# Designing a minibinder against a bacterial DksA/TraR zinc finger protein

The target is a bacterial zinc finger DksA/TraR C4-type domain-containing protein.

Target sequence: MSATEPTPTRLPSPAFRLLLDEAAATRQDQLASLSVAPGDEVAAAQRAALLQTLADIAAARRRLDGHGFGTCLRCRRPIAPERLEFRPWSATCVGCAGR

Starting binder sequence: SGAIRKELDRIFPMLAGLDPEEAARLRKALQKLGRDIEEDPEETRRELIEAEKQDDPGSPNGPFIAAIRRSLRKELDKLLA

In silico complex, binder last:
């Protein structure tokens, strides 16, 4: 019996691509139904936040297709699997978030 | 007030677009704010004005949080006028 191979994460790479696609579709739907009236600062800020999250999802898709998915861009340590299941577009670990 | 409740009801669904941890934190904060407004609207207005001075547009979702606070403060201003 060999214990050298780590147990696979609960979600393999194709599953993360599906999660990212679903997260993007949800935000795209929210964006499409959003009406931003002149002077509505809350709706305008919501639109900006949705666009930023969509950009982060697109970047995570590129990491899945290339390199670096699941690795913190700041410290290069693995991002916790449960963090990726909850927020698959995460680019940083909890300790590096917001830096 | 009905206007404040209406604004909160409009804002709560908007939180679904945020990352789940921040959405949960903001949901709790807004529920507490709604209760604080009902209990002591004048003190809550003063607290909102003070918090507006400390808004950080560079923090994650800072502009969205700031916009929410300003919108609720403006509705509270109307209530107390």
């Amino acid at each position: 019996m060999s214990a050298t191979e780590p147990t696979p994460t609960r979600l393999p790479s194709p599953a993360f691509r599906l999660l990212l696609d679903e997260a993007a579709a949800t935000r795209q739907d929210q964006l499409a139904s959003l009406s931003v009236a002149p002077g509505d600062e809350v709706a305008a800020a919501q639109r900006a936040a949705l666009l930023q999250t969509l950009a982060d999802i697109a970047a995570a898709r590129r990491r899945l297709d290339g390199h670096g998915f699941g690795t913190c861009l700041r410290c290069r340590r693995p991002i916790a699997p449960e963090r990726l299941e909850f927020r698959p577009w995460s680019a940083t670990c909890v300790g590096c978030a917001g830096r | 007030s009905g206007a404040i409740r209406k604004e909160l009801d409009r804002i709560f669904p908007m939180l679904a677009g945020l990352d789940p941890e921040e959405a949960a934190r903001l949901r709790k904060a807004l529920q507490k704010l709604g209760r604080d407004i009902e209990e002591d609207p004048e003190e809550t207005r003063r607290e909102l004005i003070e918090a507006e001075k400390q808004d950080d547009p560079g923090s994650p979702n800072g502009p969205f949080i700031a916009a929410i606070r300003r919108s609720l403060r403006k509705e509270l201003d109307k209530l107390l006028a």

Every structure and binding outcome here is predicted by computation, and none comes from an experiment.

## 1. P63A

The binder's Pro63, in helix 4, only grazes the target's Ala45. What does P63A do?

It gives a far better predicted binder, which becomes the template for subsequent mutations. Ala63 still only grazes Ala45, but the binder's Pro60 now rests against the target's Ala49 and Gln52. Alanine probably lets this part of the helix settle into a better fit.

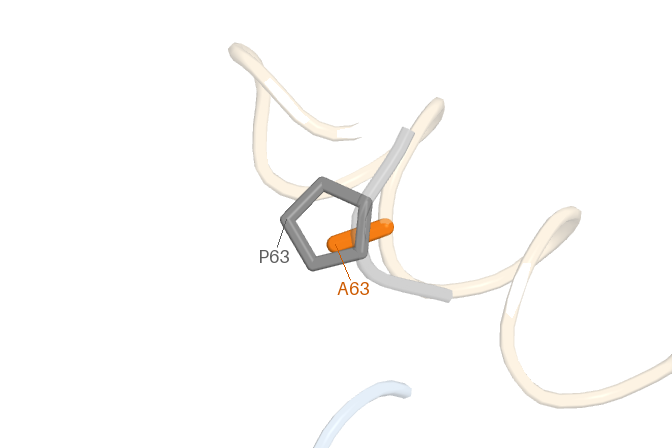
P63A, with the old side chain gray and the new one orange; target residues, blue in these close-ups, are too distant to appear here. Here and below, any dashes link polar atoms that lie close in one sampled model; a bond that most other predictions lack is treated as absent in the text.

## 2. S71M

Ser71, also in binder helix 4, brushes the target's Val42. How does S71M fare?

The mutation is predicted to be damaging and is dropped. Met71 does pack against Val42, so the contacts leave the loss unexplained.

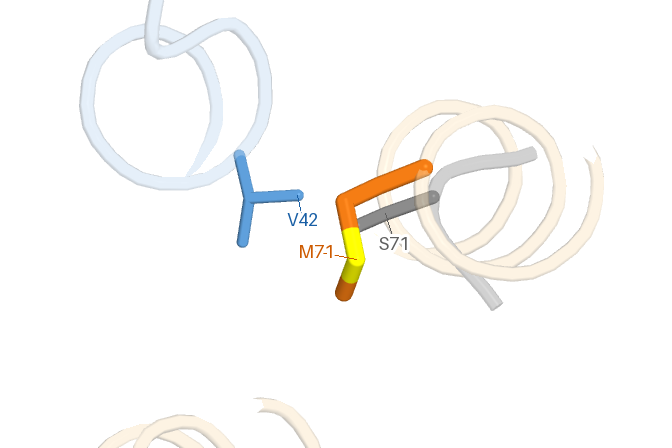
S71M beside the target's Val42.

## 3. A16R

In binder helix 1, Ala16 lightly touches the target's Arg27 and Gln30. Does A16R matter?

Predicted binding is about the same, and the template stands. Arg16 merely skims those residues and the target's Thr26, apparently finding no firm partner.

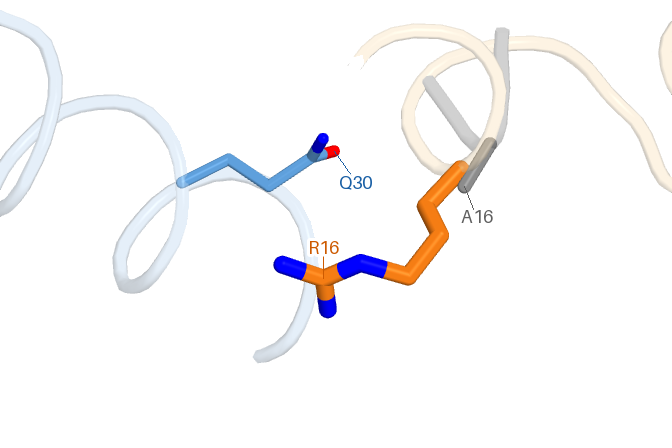
A16R beside the target's Gln30.

## 4. E21I

Glu21, in binder helix 2, has no lasting contact with the target. What follows from E21I?

The change is predicted to be advantageous and joins P63A in the template. Ile21 lies against the target's Phe86, and the binder's Asp19 now meets that ring too. A branched hydrocarbon likely suits the aromatic surface better than a carboxylate does.

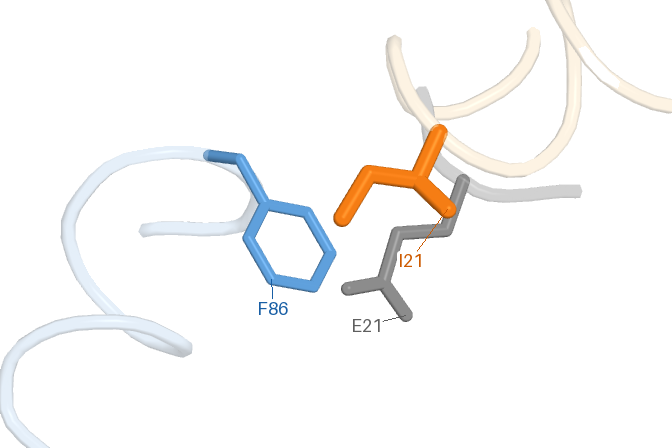
E21I beside the target's Phe86.

## 5. R25E

A turn further along, the binder's Arg25 also lacks a steady target partner. What happens when R25E reverses its charge?

The result is a poorer predicted binder, so arginine stays. Glu25 makes no steady contact either; the cause may be longer-range electrostatics or interactions within the binder.

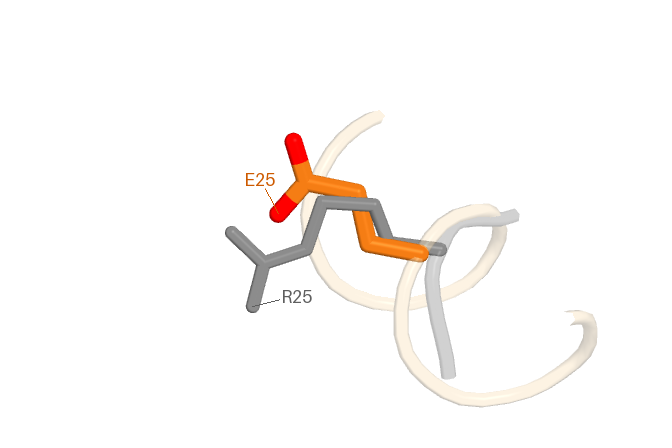
R25E, with no target residue near enough to draw.

## 6. L18D

The binder's loop residue Leu18 hydrogen-bonds through its backbone to the target's Arg27. How does L18D turn out?

It is predicted to be severely damaging and is discarded. No reliable bound arrangement emerges, so any explanation is tentative: leucine may help hold the loop in the shape its backbone bond requires.

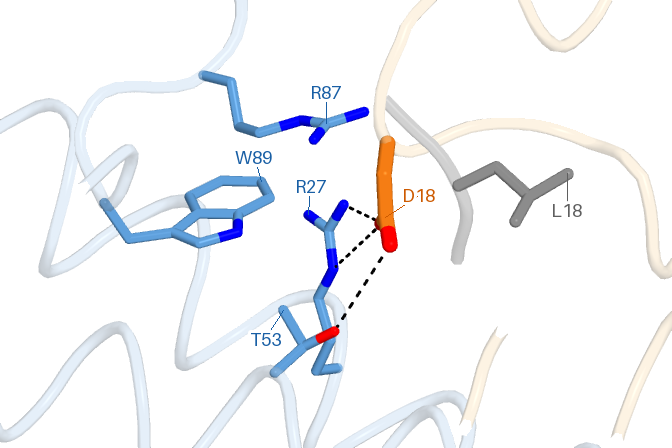
L18D with the target's Arg27, Thr53, Arg87 and Trp89.

## 7. I49L

Ile49, in binder helix 3, makes no persistent target contact. What comes of I49L?

The swap is predicted to be tolerated, with no real gain, and is not kept. Leu49 also stays off the target, although the binder's Pro13 gains a backbone hydrogen bond to the target's Gln30. The two similar side chains probably serve the fold equally well.

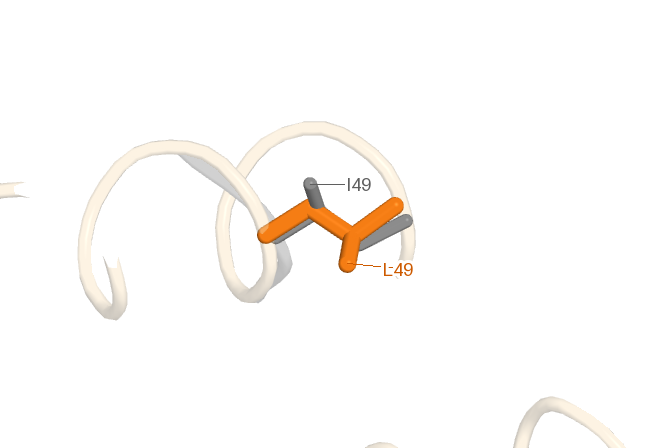
I49L, with no target residue in drawing range.

## 8. L26A

Leu26, in binder helix 2, likewise has no stable target contact. Does trimming it with L26A change anything?

Hardly: the mutation is predicted to be neutral, and the template keeps leucine. Ala26 finds no target partner either, suggesting that the interface depends little on bulk here.

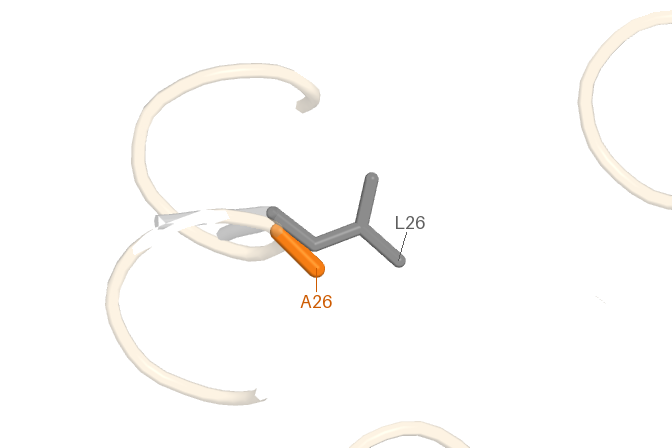
L26A, with no target residue close enough to show.

## 9. A63G

The template's Ala63 just reaches the target's Ala45. What if A63G removes its methyl group?

This is a far poorer predicted binder, and alanine stays. Gly63 still grazes Ala45, but the binder's Pro60 loses its packing with the target's Ala49 and Gln52. Flexible glycine probably loosens the helix, undoing the fit gained in round 1.

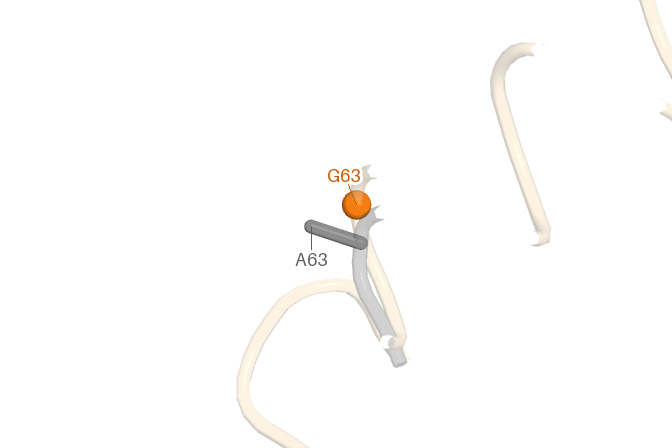
A63G, with no target residue near enough to appear.

## 10. R10Y

Arg10, in binder helix 1, forms a salt bridge with the target's Asp40. How does R10Y compare?

Tyrosine is predicted to be damaging and is not adopted. Tyr10 hydrogen-bonds to Asp40 and leans against it, but a neutral side chain seemingly cannot replace the attraction of opposite charges.

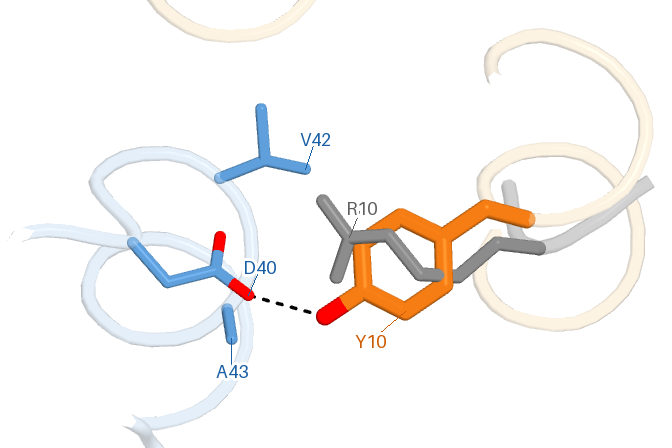
R10Y with the target's Asp40, Val42 and Ala43.

## 11. G17W

Gly17, ending binder helix 1, makes backbone hydrogen bonds to the target's Arg27 and Gln30. What does G17W bring?

It brings a much poorer predicted binder, so glycine remains. Trp17 trades those bonds for packing against the target's Gln46 and Ala49, while the binder's Met14 and Ile68 gain contact with the target's Ala43 and Val42, respectively. In the binder's loop, Leu18 loses its bond to Arg27, and Asp19 its packing with the target's Arg87 and Trp89. The large ring likely pries this segment away.

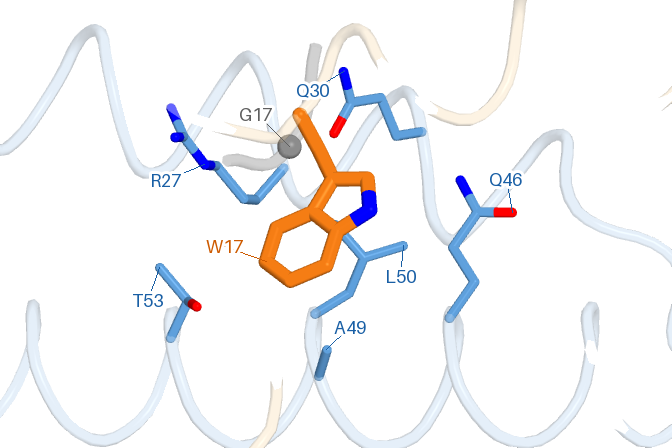
G17W among the target's Arg27, Gln30, Gln46, Ala49, Leu50 and Thr53.

## 12. A63M

The binder's Ala63 has only glancing contact with the target's Ala45. What about lengthening it with A63M?

The mutation is predicted to be damaging, and the template is unchanged. Met63 makes the same faint contact. Since alanine outperforms proline, glycine and methionine, the position seems to favor a residue both small and helix-forming.

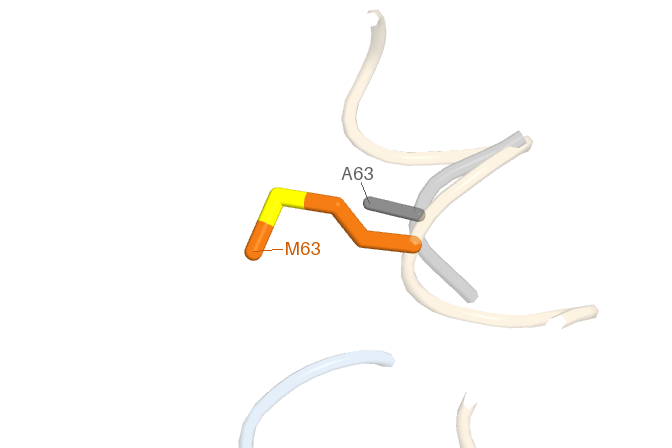
A63M, with no target residue close enough to draw.

## 13. N61V

Asn61, in binder helix 4, skims the target's Ala49 and Thr53. Where does N61V lead?

It leads to a comparable predicted binder, which is not carried forward. Val61 brushes only Ala49, and the binder's Pro60 adds contact with the target's Ala48. These small shifts may cancel or simply matter little.

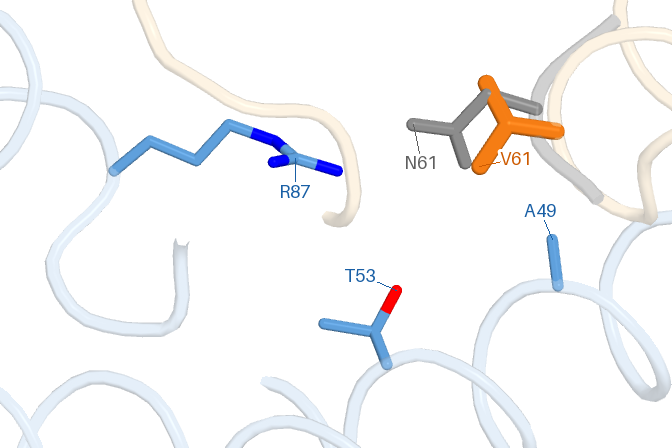
N61V with the target's Ala49, Thr53 and Arg87.

## 14. D19E

The binder's Asp19 nestles against the target's Phe86, Arg87 and Trp89, forming a salt bridge with Arg87. What is the effect of D19E, one methylene longer?

Glutamate makes a poorer predicted binder, so aspartate stays. Glu19 keeps the salt bridge and the packing with Arg87 and Trp89, but both it and the binder's Pro20 lose Phe86. Length, as well as charge, appears to matter.

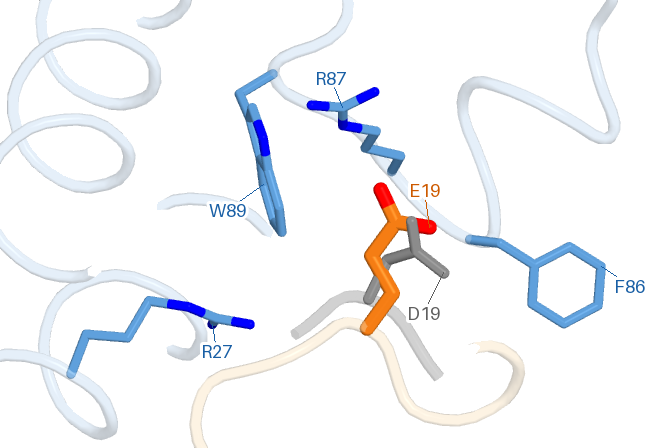
D19E with the target's Arg27, Phe86, Arg87 and Trp89.

## 15. M14T

Met14, in binder helix 1, lies against the target's Val42 and Gln46. How does M14T perform?

It is predicted to be highly damaging and is set aside. Thr14 retains only Gln46, and the binder's Asp19 loses the target's Phe86. Threonine is probably too short to cover the hydrophobic Val42.

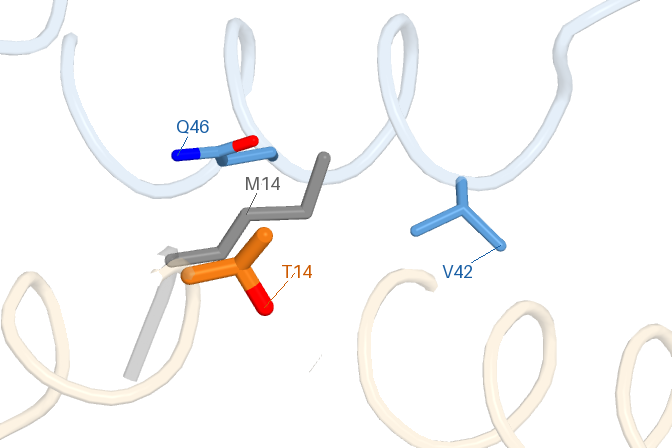
M14T with the target's Val42 and Gln46.

## 16. A67M

From helix 4, the binder's Ala67 also sits against the target's Val42. What does A67M make of that contact?

A far poorer predicted binder results, and alanine is retained. The variant cannot be placed on the target with confidence; plausibly, methionine overfills a close fit between helices.

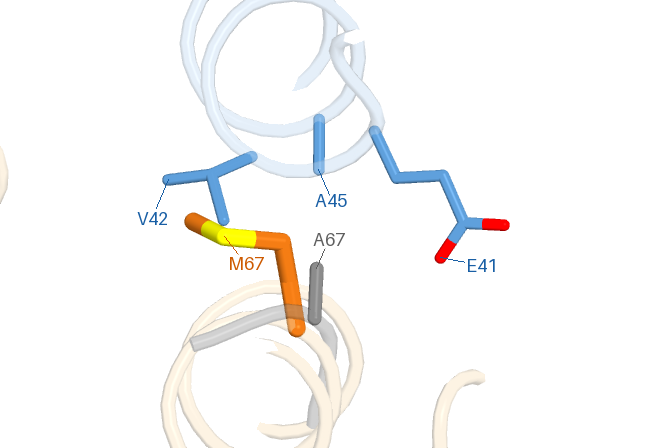
A67M laid onto the earlier design's pose, with the target's Glu41, Val42 and Ala45.

## 17. M14R

The binder's Met14 spans the target's Val42 and Gln46. What happens with the long, charged side chain of M14R?

Arginine is predicted to be severely damaging, and methionine stays. There is no dependable model of this complex to inspect. Taken with threonine, the result suggests that the site needs both reach and hydrophobicity.

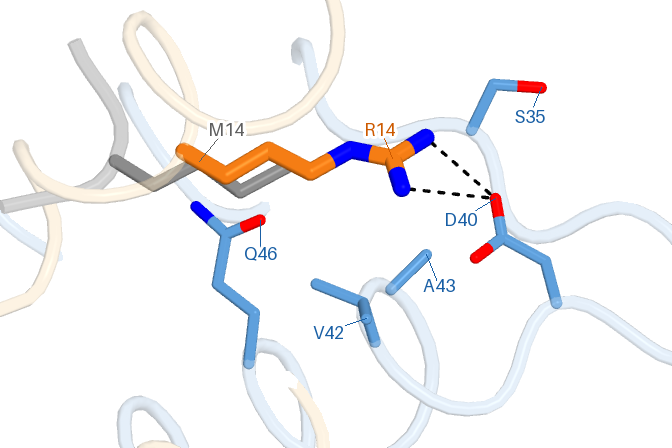
M14R with the target's Ser35, Asp40, Val42, Ala43 and Gln46.

## What the target wants from a binder

The best design carries P63A and E21I and is a far better predicted binder than the start, with a confidently modelled interface.

Final sequence: SGAIRKELDRIFPMLAGLDPIEAARLRKALQKLGRDIEEDPEETRRELIEAEKQDDPGSPNGAFIAAIRRSLRKELDKLLA

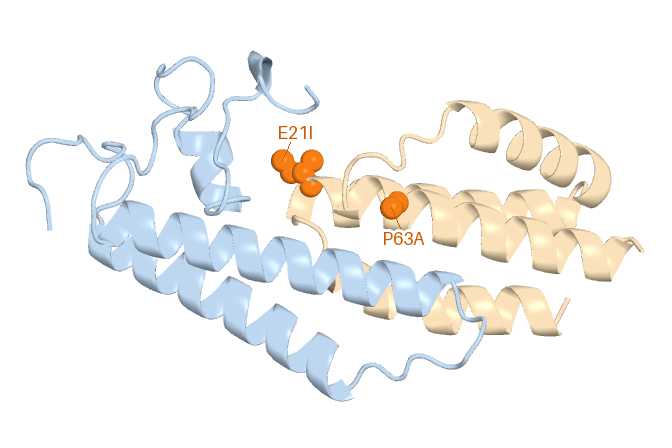
The final complex, target pale blue and binder pale orange, with the side chains changed by E21I and P63A as orange spheres.

The predictions favor a snug, largely nonpolar face against the target's helix. The binder's Met14 covers the target's Val42 and Gln46, with a small Ala67 also against Val42. The binder's Phe64 meets the target's Ala45 and Gln46, and its Pro60 meets the target's Ala49 and Gln52, apparently helped by alanine at binder position 63.

Positive side chains complement the target's acidic patch: the binder's Arg10 pairs with Asp40, and its Arg70 and Lys74 with Glu41. The backbones of the binder's Gly17 and Leu18 engage the target's Arg27, with Gly17 also reaching Gln30. A short acid at binder position 19 fits the target's Phe86, Arg87 and Trp89, while the binder's nonpolar Pro20 and Ile21 cover Phe86.

The predictions disfavor bulk at binder positions 17 and 67, polar residues at 14, aspartate at 18 and a longer acid at 19. They also count against proline, glycine or methionine at 63, methionine at 71, tyrosine at 10 and charge reversal at 25. New contacts alone do not ensure better predicted binding.